Designing an antibody against a clostridial cupin protein

A tyrosine ends the target chain, offering a ring to pack against and a hydroxyl for hydrogen bonding. It belongs to a mannose-6-phosphate isomerase-like protein of the cupin superfamily, from Clostridia.

Target sequence: MNIYDCGDNPFVTNLKRETFFNNNFRTTRWTGANLQLTLMCIPPNSEIGLEMHPHLDQFLYIECGGGLMMMGNQKDYLKYQYNVSSQSAIIIPAGTWHNLKNNGCCDLKLFSIYAPPQHPFGTVHHTKFDSDNSGY

Starting antibody Fv: VH: QVQLVQSGAEVKKPGSSVKVSCKSSGGSLKHYYISWVRQAPGQGLDWMGGILPRFKRTAYAQKFQGRVTISADIFSNTAYMELNSLTSEDTAVYFCARLKGYTPYHPMDVWGQGTTVTVSS VL: QSALTQPPAVSGTPGQRVTISCSGSDSNIGKSLVNWYQQFPGTAPKLLIYSDDKRPSVVPDRFSGSKSGTSASLAISGLQSEDEAEYYCAAYDDSLKANVFGGGTQLTVL

Backbone model:
């Protein structure tokens, strides 16, 4: 059980500090009716993973590090590719195939907002392997 | 291991109503979407609607709108489906299912055993 | 009348590969991820495939899913007698604002 997910209570935090201290691949931090905040840490030579969410929009904000953001309408053709770094904001509309790769030498620290929520309340994925095998 | 245990079989007269319960053990319903699906004898699966219990947010298939009420009691960890104005065409097995997340778009991961409702005069 | 169309029956012999088709529309399979459910007589359905092609860890890897356009397919390789069941595809339909199921396919292992 993730003790850091504050659920749907009123909430204020410092995301730069939160992402810096988060070492999990994914930690849900706040999960409500319409939004979910997650913290992510992507090690060098790793990635979020190719995915598409047909019924939600996703916002990502890079706090530290950088990588290659890829998006497209087709699973095997991610037409839009952007180098991202600290203070980059990324908006992934519903139905968009996407992946974020850490092609740098340092951990990529970011937070993500799903609208509506994607992961169950209190989800922790310590590694990408855990995320891929949880089914959540 | 999460299990959904439903209330027992019911025999009803036309015009009456039925309320089926779906109790979760081994895990909470609070933070998961709960759907109700029925299956008439020899027929396929028919989605009726569902609820996100924490926020009491409901959705209903148009075919059942106005006749079905889906609710949940977080403290008893139980979801309910009530179907009114029963006819013989409502004779079916009624299933509850817990979805993999917060929305009706998630797959139905855990299923109850089903509740047989027979409507006869 | 189902929004998703499946053949009512398919059959195969042990060891064969069989496929079950599921045809939909832009408002369901074309926009949404497809799930597959297996149901044995007298029991509840069980999640078999989710998100088009993902498999729960308890499901053998001889079951696989795929999607192209508004059609989806379930493949079963190395067919076994215990695979004899009813199979349903499902997807959210954005036009109906509801989950929809195919009519079901009875698999018979000869």

All structures and binding changes here are computed, with no confirmation by measurement. Antibody residues are marked HC (heavy chain) or LC (light chain) and numbered sequentially along each chain; unmarked residues are the target's. Each variant is built on, and compared with, the best design so far, called the template.

Briefly, how do histidine in place of HC Phe55 and tyrosine in place of HC Arg57 affect binding?

Prediction: They impair it greatly. In CDR-H2, the phenylalanine rests against Asp8, Gly32 and Ala33, while the arginine hydrogen-bonds to Asn34 and the Ala33 backbone. The variant cannot be placed reliably on the target, so its contacts are unknown.

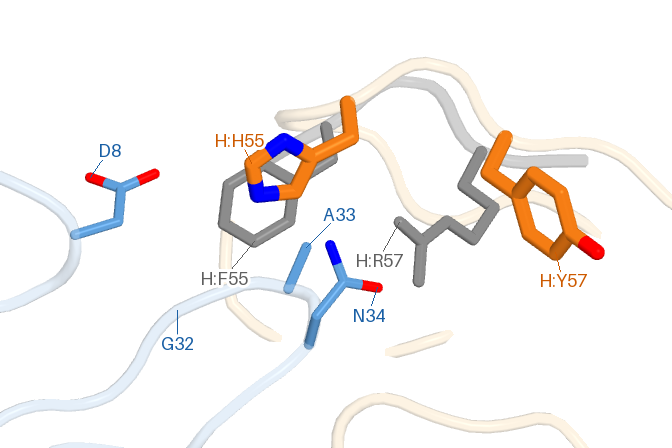
Histidine in place of HC Phe55 and tyrosine in place of HC Arg57, with old side chains gray, new ones orange, and target Asp8, Gly32, Ala33 and Asn34 blue. Throughout, dashed lines are the polar contacts of just the one model drawn; the discussion ignores those that don't recur across predictions.

A basic question: what do lysine in place of HC Arg98 and asparagine in place of LC Tyr50 do to affinity?

Prediction: They reduce it sharply. The CDR-H3 arginine only grazes Tyr136, and the framework tyrosine grazes Gly135. No dependable bound arrangement emerges, and such slight contacts do not explain why.

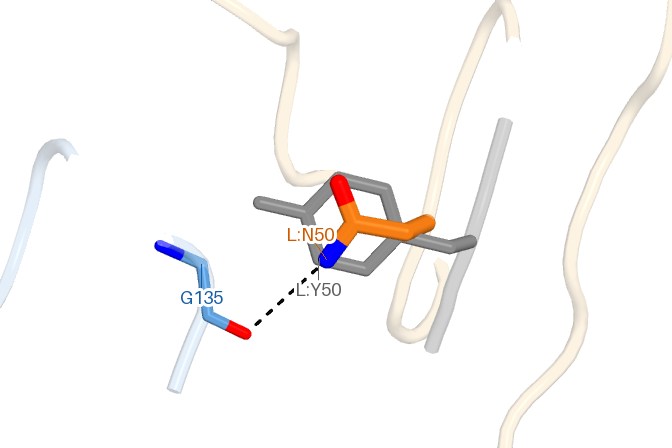
Asparagine in place of LC Tyr50, with target Gly135.

What would you expect from tyrosine in place of HC Arg57 and threonine in place of LC Tyr92?

Prediction: Probably little change in binding, and the template stays. HC Tyr57 trades the arginine's hydrogen bonds for packing against Ala33, while in CDR-L3 the threonine turns packing against His55 into a hydrogen bond. With other contacts also shifting, gains and losses may cancel.

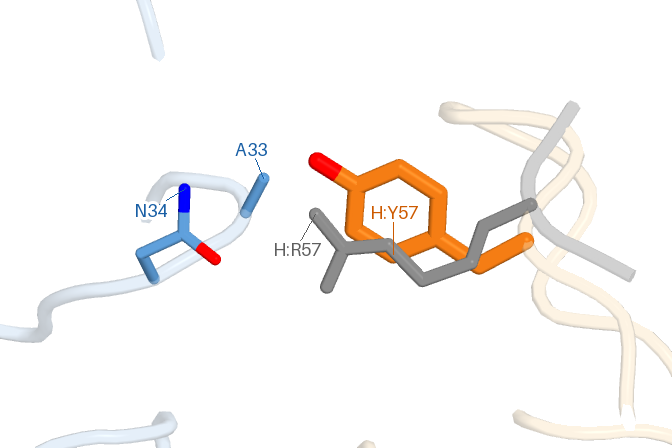
Tyrosine in place of HC Arg57, with target Ala33 and Asn34.

Is the variant with tyrosine in place of HC His31 and aspartate in place of LC Ser32 a stronger or weaker binder?

Prediction: Stronger, and it becomes the template. The CDR-H1 tyrosine lies against Phe121, as the histidine does. The CDR-L1 aspartate keeps the hydrogen bond to His55 and adds packing against Pro54 and His55. A carboxylate may suit that histidine better than a hydroxyl, though either replacement could be responsible.

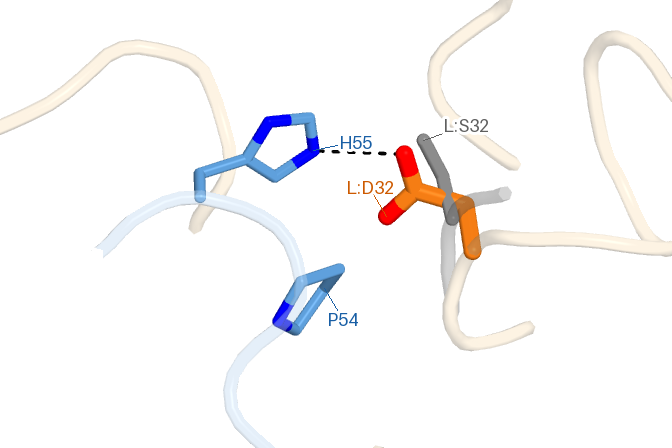
Aspartate in place of LC Ser32, with target Pro54 and His55.

Suppose we put proline in place of HC Lys100 and serine in place of LC Asp94. Is that an upgrade for binding?

Prediction: Yes, and both carry forward. The CDR-H3 proline gives up lysine's hydrogen bond to the Gly135 backbone but stays against Tyr136, now joined by HC His106 and HC Pro107. Its rigidity may shape the loop around that ring. Neither residue at LC position 94, in CDR-L3, touches the target steadily.

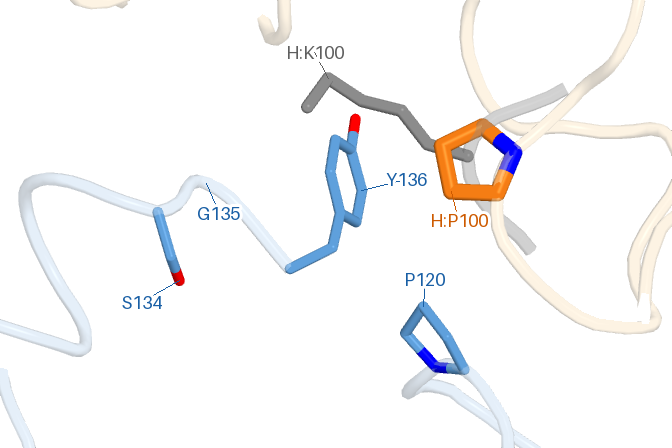
Proline in place of HC Lys100, with target Pro120, Gly135 and Tyr136.

In brief, what do glycine in place of LC Asp32 and isoleucine in place of LC Tyr50 mean for binding?

Prediction: They impair it severely. Glycine has no side chain to keep the His55 hydrogen bond. In the current template, LC Tyr50 hydrogen-bonds to the Gly135 backbone and presses against Gly135 and Tyr136, which isoleucine merely brushes.

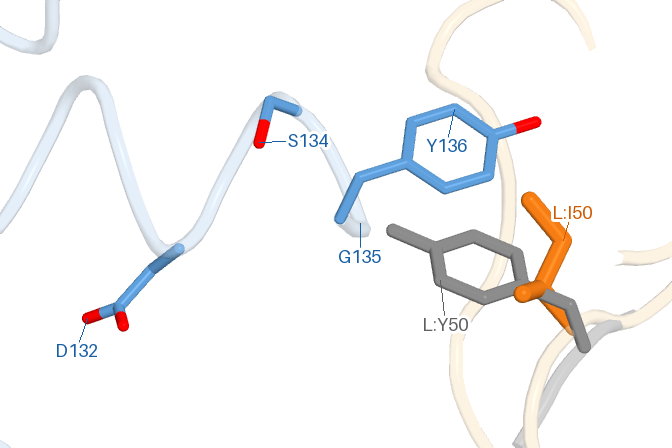
Isoleucine in place of LC Tyr50, with target Gly135 and Tyr136.

May I ask what tryptophan in place of HC His106 and arginine in place of LC Tyr50 do to affinity?

Prediction: They reduce it greatly. The CDR-H3 tryptophan still meets Gln118 and Tyr136 but lacks histidine's hydrogen bond to the Gln118 backbone. Arginine preserves the tyrosine's contacts. The lost bond, extra bulk or new charge could each contribute.

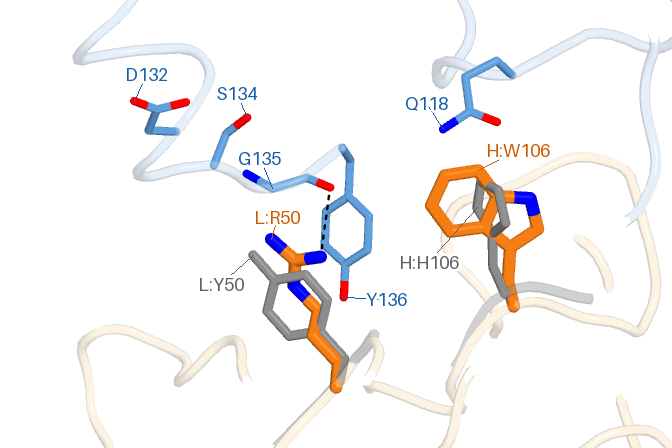
Tryptophan in place of HC His106 and arginine in place of LC Tyr50, with target Gln118, Gly135 and Tyr136.

What would you expect serine in place of HC Tyr105 and aspartate in place of LC Lys97 to do to binding, if anything?

Prediction: Probably strengthen it, and both enter the template. The CDR-H3 contact moves from His55 to Pro54, while LC position 97, in CDR-L3, still has no steady partner. Elsewhere, HC Tyr102 leaves Thr31 and Gly32, and HC Tyr31 gains packing against Gly7 and hydrogen bonds to Asp8. The antibody may be settling differently on the target.

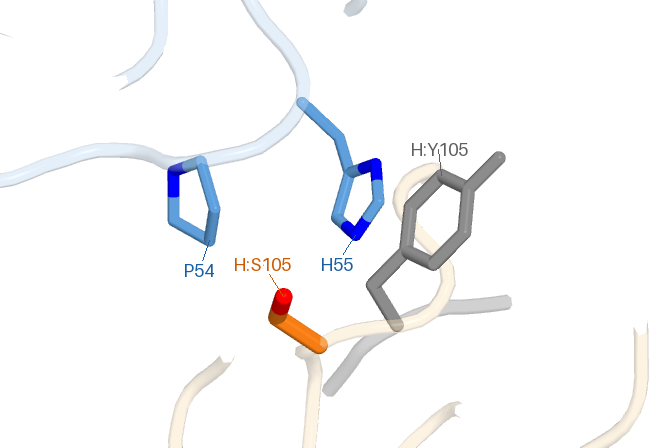
Serine in place of HC Tyr105, with target Pro54 and His55.

With threonine in place of HC Arg57 and glutamate in place of HC Pro104, is binding stronger or weaker than the template's?

Prediction: Much weaker. Threonine loses the bonds to Ala33 and Asn34, and the CDR-H3 glutamate loses proline's contact with His55. The backbone hydrogen bond between HC Tyr102 and Pro117 also goes, suggesting a shifted loop.

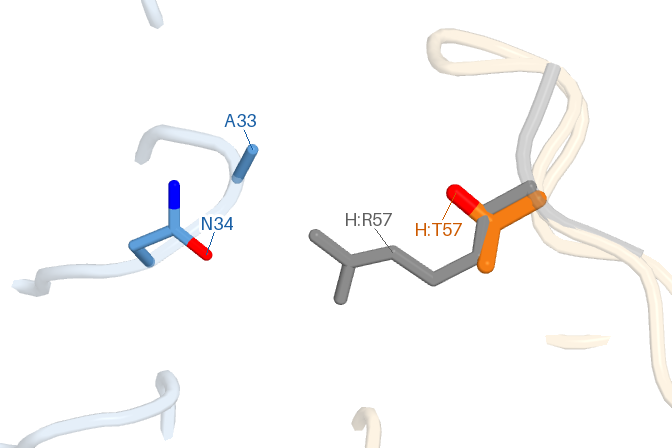
Threonine in place of HC Arg57, with target Ala33 and Asn34.

Suppose the antibody has arginine in place of HC Pro100 and histidine in place of LC Tyr92. Does binding benefit?

Prediction: No, this is a large downgrade. Arginine gains a hydrogen bond to the Gly135 backbone but drops proline's contact with Pro120, while histidine stays against His55. HC Tyr102 again loses its bond to Pro117, so loop shape may matter more than the added bond.

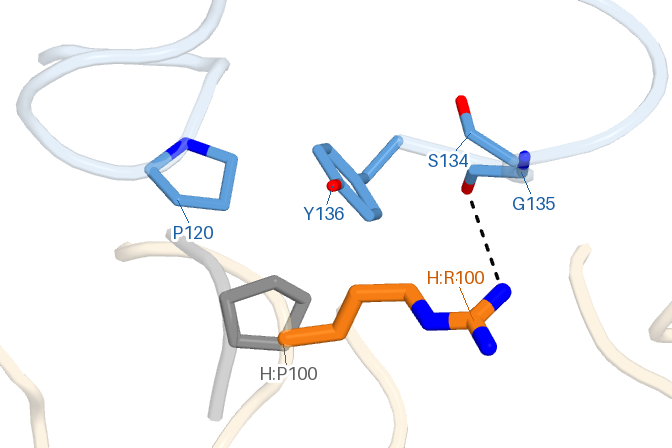
Arginine in place of HC Pro100, with target Pro120, Gly135 and Tyr136.

Briefly, how does binding fare with glutamate in place of HC Pro100 and glutamine in place of LC Tyr92?

Prediction: It suffers greatly. Glutamate keeps the contacts with Pro120 and Tyr136, though a charge may sit poorly between those rings. Glutamine only skims His55, and HC Tyr31 loses its packing against Gly7 and Asp8.

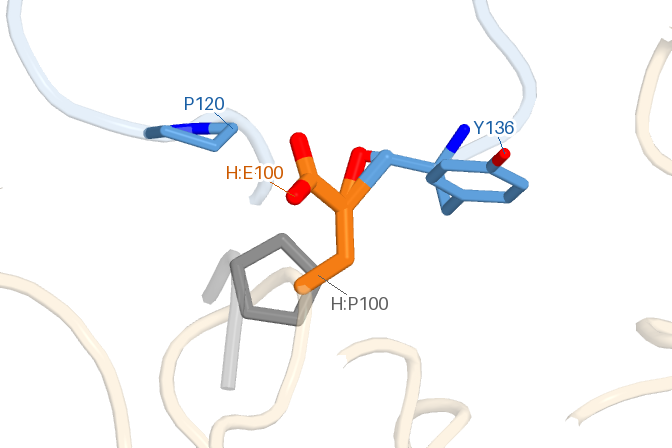
Glutamate in place of HC Pro100, with target Pro120 and Tyr136.

A simple question: what do glutamine in place of HC Arg57 and alanine in place of LC Leu33 do to affinity?

Prediction: They reduce it steeply, leaving no trustworthy model of the complex. The shorter side chains may fail to reach Ala33 and Asn34 from CDR-H2, and Pro54 from CDR-L1.

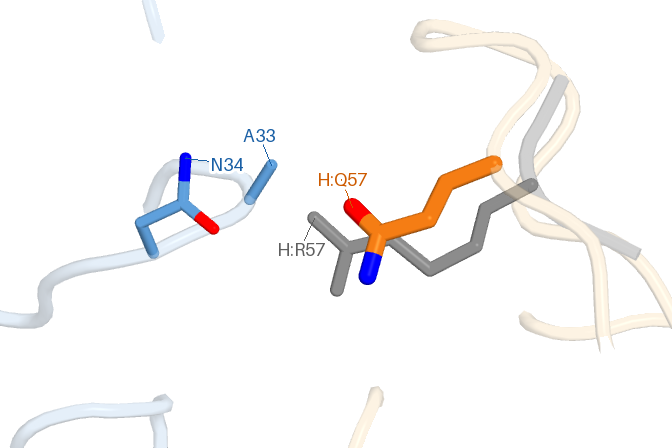
Glutamine in place of HC Arg57, with target Ala33 and Asn34.

How would you expect binding to respond to leucine in place of HC Pro100 and phenylalanine in place of HC His106?

Prediction: It probably weakens greatly. Both positions let go of Tyr136, and leucine scarcely reaches Pro120. Phenylalanine stays against Gln118 but, lacking histidine's ring nitrogens, loses the hydrogen bonds to it.

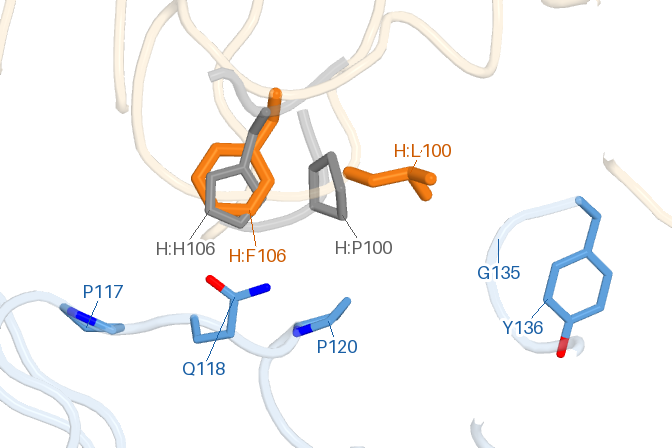
Leucine in place of HC Pro100 and phenylalanine in place of HC His106, with target Gln118, Pro120 and Tyr136.

Is the variant with aspartate in place of HC Phe55 and tyrosine in place of HC Arg57 a stronger or weaker binder?

Prediction: Far weaker, with no reliable placement on the target. Aspartate removes the ring covering Gly32 and Ala33 and may repel Asp8. Since HC Tyr57 is tolerated in an earlier pairing, suspicion falls on losing the phenylalanine, though no variant isolates it.

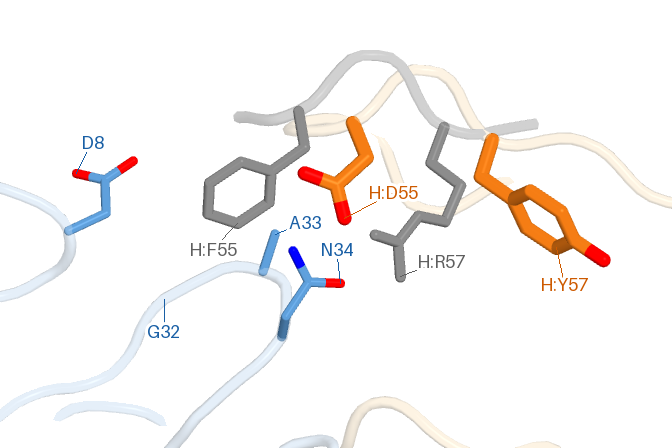
Aspartate in place of HC Phe55 and tyrosine in place of HC Arg57, with target Asp8, Gly32, Ala33 and Asn34.

The best design carries HC Tyr31, HC Pro100, HC Ser105, LC Asp32, LC Ser94 and LC Asp97. It is predicted to bind far better than the start, with a confidently modelled interface.

Final sequence: VH: QVQLVQSGAEVKKPGSSVKVSCKSSGGSLKYYYISWVRQAPGQGLDWMGGILPRFKRTAYAQKFQGRVTISADIFSNTAYMELNSLTSEDTAVYFCARLPGYTPSHPMDVWGQGTTVTVSS VL: QSALTQPPAVSGTPGQRVTISCSGSDSNIGKDLVNWYQQFPGTAPKLLIYSDDKRPSVVPDRFSGSKSGTSASLAISGLQSEDEAEYYCAAYDSSLDANVFGGGTQLTVL

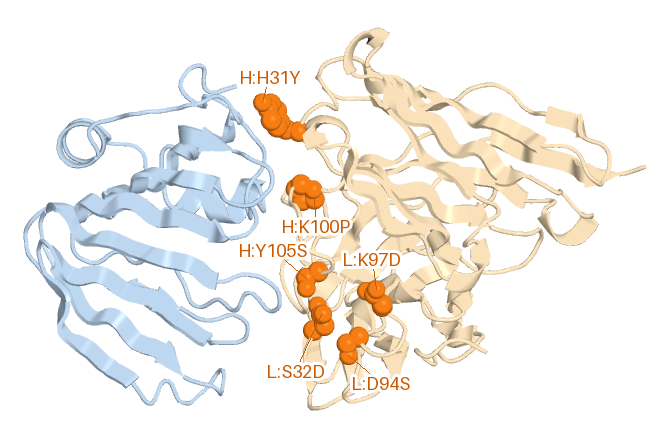
The final complex, with the target pale blue, the antibody pale orange and side chains that differ from the start as orange spheres.

What does this target want from a binder? Replacements come in pairs, so preferences at single positions are inferences. The predictions favor surrounding Tyr136 with a rigid proline at HC position 100, a tyrosine at LC position 50, and a histidine at HC position 106 that also hydrogen-bonds to Gln118. Around Pro54 and His55, they favor the carboxylate of LC Asp32, a small HC Ser105, and packing from HC Pro104, LC Leu33 and LC Tyr92. Near Asp8, they favor aromatic HC Tyr31 and HC Phe55, with the long HC Arg57 reaching Ala33 and Asn34. Salt bridges from HC Arg54 to Asp8, LC Asp53 to Lys75 and LC Lys54 to Glu51 are present but untested.

The predictions argue against polar substitutes for HC Phe55, threonine or glutamine at HC position 57, bulkier rings at HC position 106, replacing LC Tyr50, and giving up the prolines at HC positions 100 and 104.